Q: The target is an alpha fucosidase A-like C-terminal domain-containing protein from rosids: MQLYTSFSAAVAEMLVQSTTKDLYLLPALPRDKWANGCVKGLKARGGVTVNICWQEGDLEEFGLWSMEENSVKRLHYRGTTITAKISTGKVYTFNRRLKCVKTYSL

The starting antibody Fv, numbered sequentially along each chain, is: VH: EVQLVESGGGLVKPGGSLKLSCAASGFTSSKRQSSWVRQSPEKRLEWVAEVDEDEDDAYYPDTLTGRFTISRDNAKNTLYLEMTSLRSEDTAMYYCASVAKMTQYWGQGTLVTVSA VL: DIVMTQSPSSLAVSVGEKVTMSCRSSQSNSKRMLDDLFVAWFQQKPGQSPKMLIYWASNRASGVPDRFTGSGSGTDFTLTISSVQAEDLAVYYCKQTTVIPTFGGGTKLEIK

Predicted starting complex, target first:
Amino acid sequence: MQLYTSFSAAVAEMLVQSTTKDLYLLPALPRDKWANGCVKGLKARGGVTVNICWQEGDLEEFGLWSMEENSVKRLHYRGTTITAKISTGKVYTFNRRLKCVKTYSL
Amino acid sequence: EVQLVESGGGLVKPGGSLKLSCAASGFTSSKRQSSWVRQSPEKRLEWVAEVDEDEDDAYYPDTLTGRFTISRDNAKNTLYLEMTSLRSEDTAMYYCASVAKMTQYWGQGTLVTVSA
Amino acid sequence: DIVMTQSPSSLAVSVGEKVTMSCRSSQSNSKRMLDDLFVAWFQQKPGQSPKMLIYWASNRASGVPDRFTGSGSGTDFTLTISSVQAEDLAVYYCKQTTVIPTFGGGTKLEIK
Repeated sequence: MQLYTSFSAAVAEMLVQSTTKDLYLLPALPRDKWANGCVKGLKARGGVTVNICWQEGDLEEFGLWSMEENSVKRLHYRGTTITAKISTGKVYTFNRRLKCVKTYSL
Repeated sequence: EVQLVESGGGLVKPGGSLKLSCAASGFTSSKRQSSWVRQSPEKRLEWVAEVDEDEDDAYYPDTLTGRFTISRDNAKNTLYLEMTSLRSEDTAMYYCASVAKMTQYWGQGTLVTVSA
Repeated sequence: DIVMTQSPSSLAVSVGEKVTMSCRSSQSNSKRMLDDLFVAWFQQKPGQSPKMLIYWASNRASGVPDRFTGSGSGTDFTLTISSVQAEDLAVYYCKQTTVIPTFGGGTKLEIK
């Protein structure tokens, strides 16, 4: 099942929750009903935009970028937390272990 | 006001070397993704070197690796391009560029002419 | 390397006309969550350095007039100027940054 960014705010919060410094990935995914999906363009606090894909109820990969000048975010998934430095004008892609695997520039 | 000013261009014979400078002012941070892009007399644009914002790691096209070196002095807010073993096809206007505020700022360029 | 091919190489139009120019890449992005190449468009007026107009295919850079619109996906990208002004006389370049950055050959826009 694929989900689109036009869903309600409640649905979006199931996929990405945020504060100014923290980003929580798939914090409330209904894994039995939404086993597979990909959503693009989710807006998060701190000027961050997220594209996120999951497979069999688990994170597959995600990409993020920030419209704000150089920032630091903590990324959270299933008890794992990492700190990411996010430079203006870069898109960062991460695997399910929250390892940055590739970046893309302006 | 953001400003990038290149210098160090000139006339050089094949096999020679030059070191270009790009002085930056008005940016919020000295740690910015920055690059050199050249424009040939035929107006073709070519990316030639880049340094990322965090680690001073440098990147080059395969065809220029070993001849060109980008570096940055954060204390002076200055970007450099050292060019060696210059060839006639390196003749171009050399621009420095930096990413900030979701855009890319460019200087006015410095001309390098490689001619016997 | 990804080759970016621009067309037409040049064109001339009157003020107020709509202009469309294209940029085609030799490859597309293979990542599912990133369907598009990271394409930017630049304007270079006579005697000036390039200026970014569009980033990531369709986002206008700060201060760029609304008449400039970027679009496209896959391997085909377009810059549209909805009503050309005299000051739009320039060469327009596309660039991709999905891998090693590469530029197209440019489209020269002249005003009749």

A: Every structure and binding outcome here is a prediction, with no measurement behind it.

Q: Is swapping VH glutamine 33 to asparagine and VH alanine 100 to leucine an upgrade or a downgrade?

A: Neither; a predicted sideways move, so the baseline stays. The shorter amide keeps the hydrogen bond to target Ser105, and neither side chain at VH 100 makes steady contact.

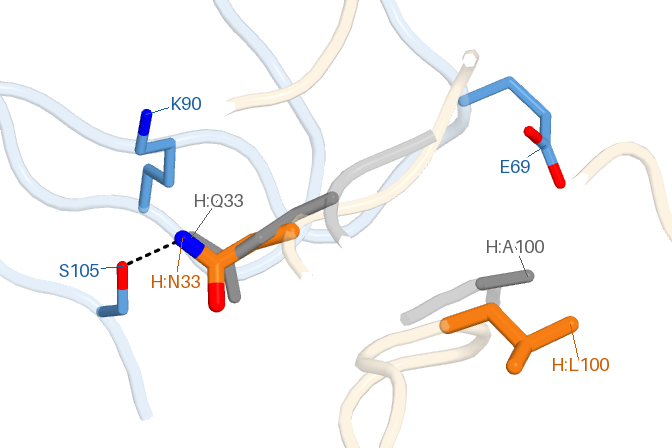
VH glutamine 33 to asparagine and alanine 100 to leucine near target Glu69, Lys90 and Ser105, with old side chains gray, new ones orange and target residues blue. Throughout, dashed lines are the polar contacts of just the one model drawn; the discussion ignores those that don't recur across predictions.

Q: How is binding affected by VH serine 29 to glutamine, glutamine 33 to alanine and threonine 103 to valine?

A: Negatively, in the prediction, and the variant cannot be placed reliably. VH Ser29 and Thr103 only graze target Asn70 and Leu106. Alanine cannot make VH Gln33's hydrogen bond, a plausible cause, though no swap is isolated.

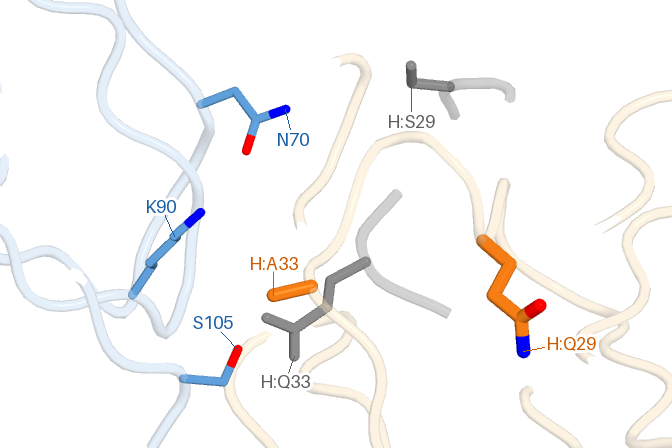
VH glutamine 33 to alanine and serine 29 to glutamine, with target Asn70, Lys90 and Ser105.

Q: What verdict would you give VH glutamine 33 to tryptophan?

A: Unfavourable; predicted binding goes down. The ring rests against target Lys90, giving up the bond to Ser105. VL Arg32 also loses its salt bridge to target Glu60, suggesting that the bulk shifts the whole fit.

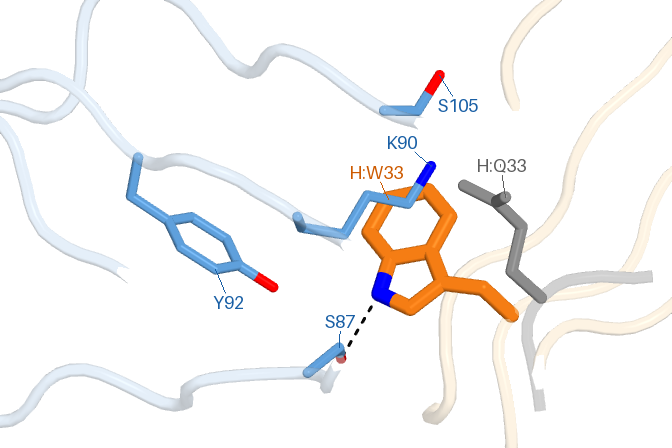
VH glutamine 33 to tryptophan, with target Ser87, Lys90, Tyr92 and Ser105.

Q: True or false: VH glutamate 53 to glutamine weakens binding.

A: False; it is predicted to bind more strongly and becomes the baseline. This CDR-H2 residue trades a salt bridge to target Lys90 and a hydrogen bond to Ser87 for packing against Lys85 and Ser87. Meanwhile VH Glu50 gains a hydrogen bond to target Ser105, and VH Gln33 packs against Ser105 and Leu106. Removing a charge from this acidic loop may let its neighbours settle better.

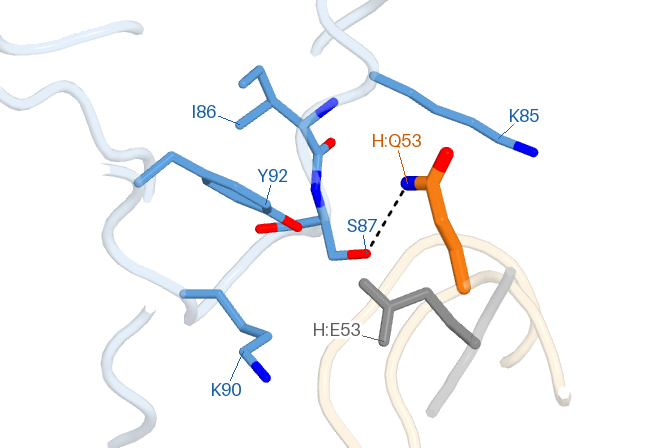
VH glutamate 53 to glutamine, with target Lys85, Ser87 and Lys90.

Q: Is VH glutamine 53 to alanine affinity-enhancing, affinity-reducing or neutral?

A: Affinity-reducing, as modelled. Alanine loses target Lys85 and hardly reaches Ser87, while VL Lys31 and Met33 lose their bonds to target Glu61 and Asn51. Being uncharged is apparently not enough; length seems to matter too.

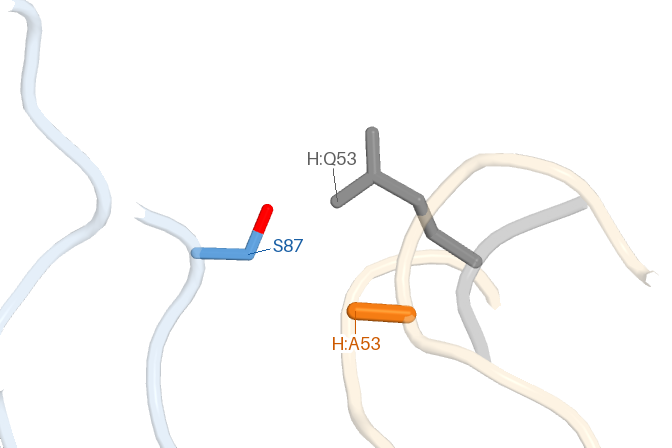
VH glutamine 53 to alanine near target Ser87, with the old binder laid onto the new pose.

Q: Upgrade or downgrade: VL arginine 32 to methionine, lysine 95 to tyrosine and threonine 98 to leucine?

A: A large predicted downgrade, with no trustworthy pose. In the baseline, VL Arg32 pairs with target Glu60, VL Lys95 hydrogen-bonds to the backbone of target Leu106, and VL Thr98 makes little contact. Losing both positive charges may be responsible.

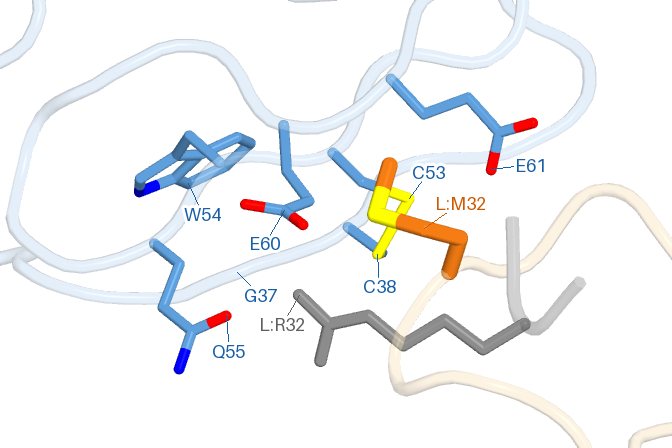
VL arginine 32 to methionine, with target Cys38, Cys53, Glu60 and Glu61.

Q: What does VL leucine 34 to tyrosine do to binding?

A: Very little, by prediction, so it is not kept. Leucine lies against target Thr93 and Tyr104; tyrosine packs against Gly63 and Thr93 and hydrogen-bonds to the Phe62 and Gly63 backbone. VH contacts with target Ser105 and Leu106 are lost, perhaps cancelling the benefit.

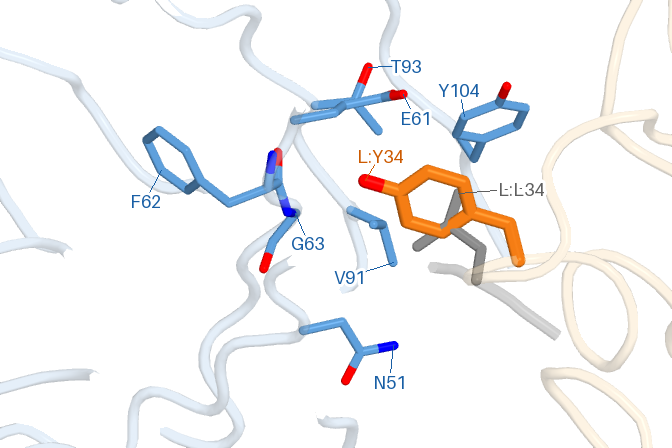
VL leucine 34 to tyrosine, with target Phe62, Gly63, Thr93 and Tyr104.

Q: Your verdict on VL tyrosine 55 to isoleucine with threonine 98 to methionine?

A: Very unfavourable; predicted binding falls sharply and the pose is uncertain. VL Tyr55, a framework residue, covers target Met67 and Leu106, which a smaller, branched side chain may not manage. The swap at lightly engaged VL Thr98 could also contribute.

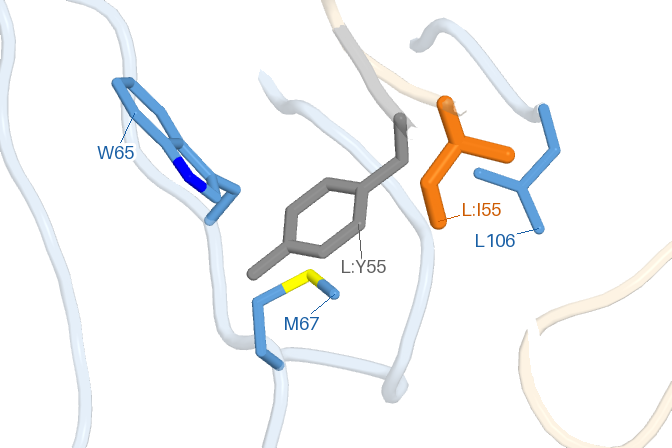
VL tyrosine 55 to isoleucine, with target Trp65, Met67 and Leu106.

Q: True or false: VL leucine 34 to methionine with aspartate 35 to isoleucine makes a weaker binder.

A: True, much weaker in the model. Methionine leaves target Thr93 and Tyr104 for Asn51 and Gly63. Isoleucine forfeits aspartate's salt bridge to target Lys40 and finds no steady partner. That charge pair probably matters, though both positions change together.

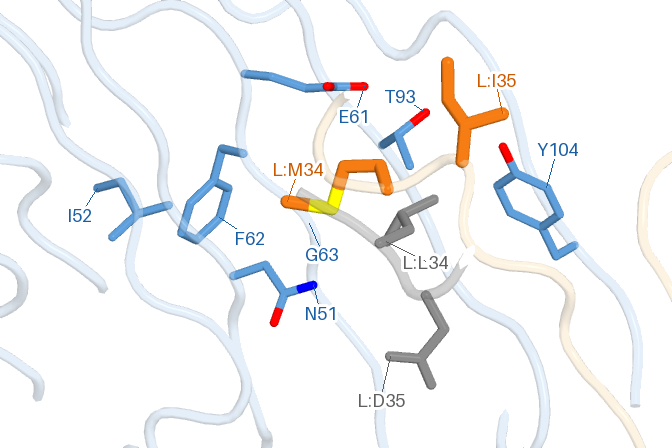
VL leucine 34 to methionine and aspartate 35 to isoleucine, with target Asn51, Gly63, Thr93 and Tyr104.

Q: How would you classify VL methionine 33 to arginine with lysine 95 to methionine?

A: Strongly affinity-reducing, as computed, with no dependable pose. VL Met33 nestles among target Asn51, Cys53, Glu61, Phe62, Gly63 and Thr93, where burying a charge could be costly. Methionine at VL 95 also cannot donate lysine's hydrogen bond to target Leu106.

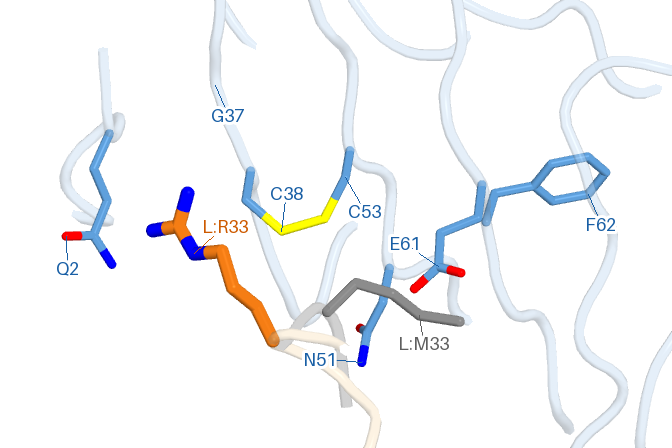
VL methionine 33 to arginine, laid onto the earlier pose, with target Asn51, Cys53, Glu61 and Phe62.

Q: Are VL methionine 33 to leucine, leucine 34 to tyrosine and aspartate 36 to phenylalanine an upgrade or a downgrade?

A: A large predicted upgrade, and all three enter the baseline. VL Leu33 touches fewer residues but keeps the backbone bond to target Asn51. VL Tyr34 now packs against target Gly63, Trp65, Val91 and Tyr104 and hydrogen-bonds to Thr93. VL Phe36 covers target Trp65 and Val91, where aspartate had no steady contact. Rings plausibly suit this hydrophobic strand surface, but tyrosine alone is neutral, so the gain seems to need one or both companions.

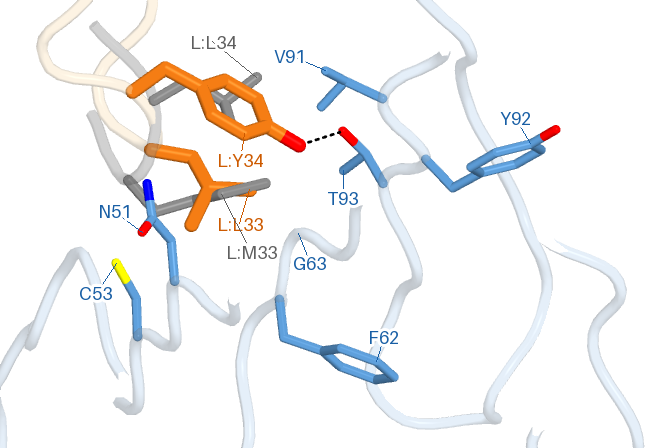
VL methionine 33 to leucine and leucine 34 to tyrosine, with target Asn51, Phe62, Gly63, Val91 and Thr93.

Q: How does binding respond to VH glutamine 33 to glutamate, VH aspartate 54 to leucine and VL phenylalanine 38 to methionine?

A: Negatively, the prediction says. VH Glu33 abandons target Ser105 and Leu106 for a salt bridge with Lys90. VH Leu54 reaches target Tyr92 and Cys100, where aspartate only brushed Lys85, but VH Gln53 loses its hold on target Lys85 and Ile86. VL Met38 preserves the packing against target Val91 and Tyr104. The new contacts apparently fail to repay the losses.

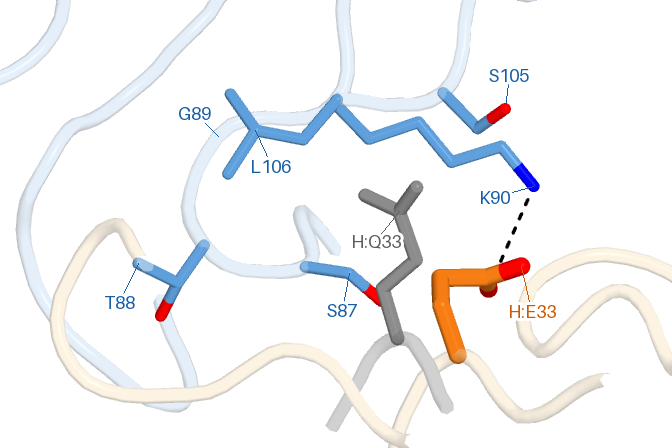
VH glutamine 33 to glutamate, with target Lys90, Ser105 and Leu106.

Q: And the verdict on VH lysine 31 to aspartate with alanine 100 to valine?

A: Favourable; predicted binding rises, and both join the baseline. VH 31 keeps its backbone bond to target Asn70, VH 100 still has no steady contact, and VH Met102 adds packing against target Gly89. These contacts do little to explain the gain.

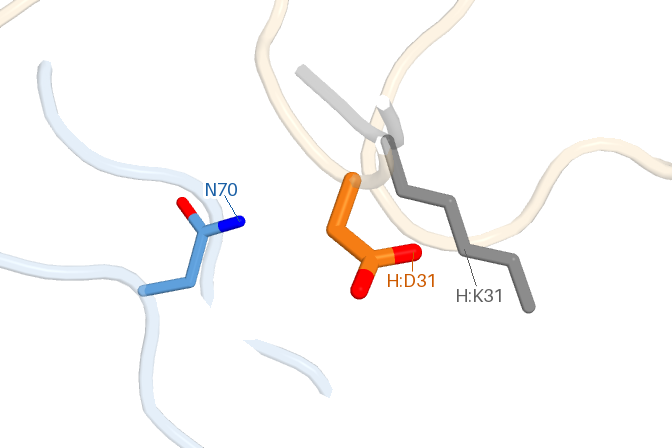
VH lysine 31 to aspartate, with target Asn70.

Q: True or false: VL tyrosine 34 to arginine weakens binding.

A: True; it is predicted to be far weaker, with no reliable placement. The ring's surroundings, including target Trp65, Val91 and Tyr104, accept leucine or tyrosine but probably offer little to a buried positive charge.

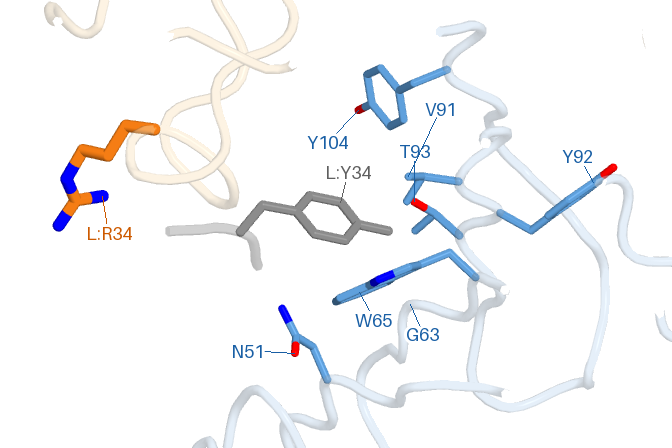
VL tyrosine 34 to arginine, laid onto the earlier pose, with target Trp65, Val91, Thr93 and Tyr104.

Q: Enhancing, reducing or neutral: VH aspartate 52 to glutamate, VL phenylalanine 38 to leucine and VL threonine 98 to asparagine?

A: Sharply reducing for predicted affinity. VH Glu52 retains the salt bridge to target Lys90 and adds a hydrogen bond to Tyr92. However, VL Leu38 loses target Val91, VL Asn98 loses threonine's backbone bond to target Lys102, and VH Asp31 and Gln33 lose bonds to target Asn70 and Leu106. No single swap can be blamed.

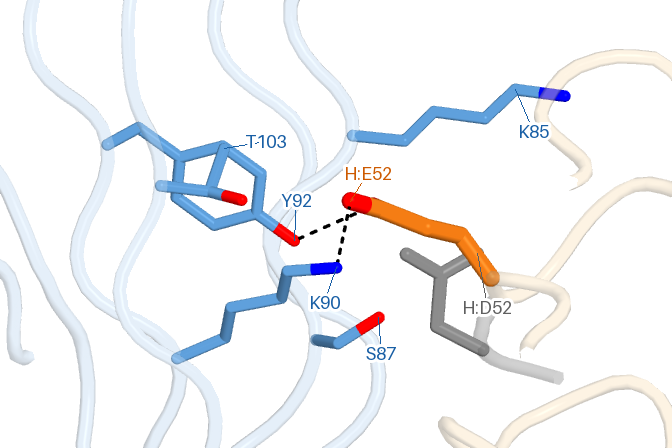
VH aspartate 52 to glutamate, with target Lys85, Lys90 and Tyr92.

Q: Is VL lysine 31 to tyrosine an upgrade or a downgrade?

A: Neither; predicted binding holds level and the baseline stands. Packing against target Tyr104 gives way to packing and a hydrogen bond with Glu61, apparently an even trade.

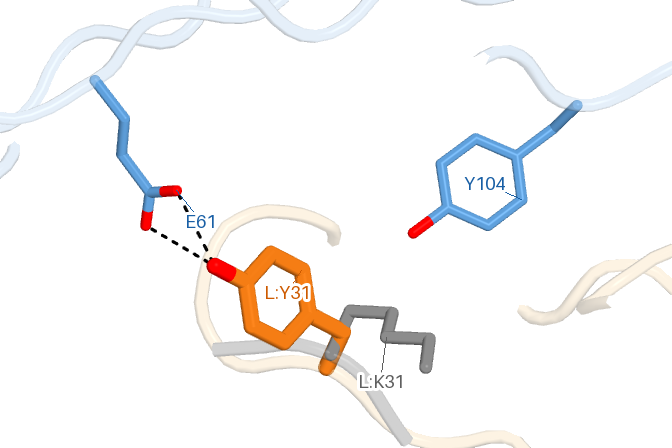
VL lysine 31 to tyrosine, with target Glu61 and Tyr104.

Q: Which design is best overall?

A: The one carrying VH Asp31, Gln53 and Val100 with VL Leu33, Tyr34 and Phe36. It has a confidently modelled interface and far better predicted binding than the start: VH: EVQLVESGGGLVKPGGSLKLSCAASGFTSSDRQSSWVRQSPEKRLEWVAEVDQDEDDAYYPDTLTGRFTISRDNAKNTLYLEMTSLRSEDTAMYYCASVVKMTQYWGQGTLVTVSA VL: DIVMTQSPSSLAVSVGEKVTMSCRSSQSNSKRLYDFLFVAWFQQKPGQSPKMLIYWASNRASGVPDRFTGSGSGTDFTLTISSVQAEDLAVYYCKQTTVIPTFGGGTKLEIK

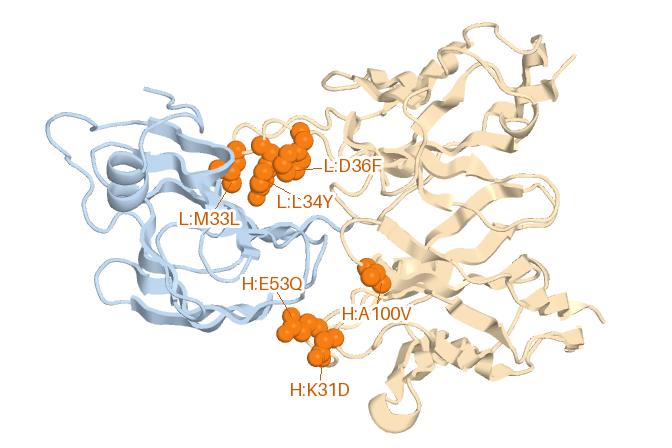
The final complex, target pale blue and binder pale orange, with side chains that differ from the start as orange spheres.

Q: What does this target want from a binder?

A: The predictions favour hydrophobic cover for target Trp65, Val91 and Tyr104, supplied by aromatic VL Tyr34, Phe36, Phe38 and Trp56, with VL Leu33 against target Phe62 and VL Tyr55 over target Met67 and Leu106.

Around that core, they favour keeping charge pairs: VL Arg32 with target Glu60, VL Asp35 with target Lys40, and VH Glu50 and Asp52 with target Lys90. The target's Ser105 and Leu106 suit hydrogen bonds from an amide at VH 33 and from VL Lys95 and Thr97, while VH 53 does best with glutamine.

They disfavour arginine at VL 34, tryptophan at VH 33 and alanine at VH 53. Less certainly, since these come from combined swaps, they argue against charging VL 33, shrinking VL Tyr55 or removing the charges at VL 32, 35 and 95.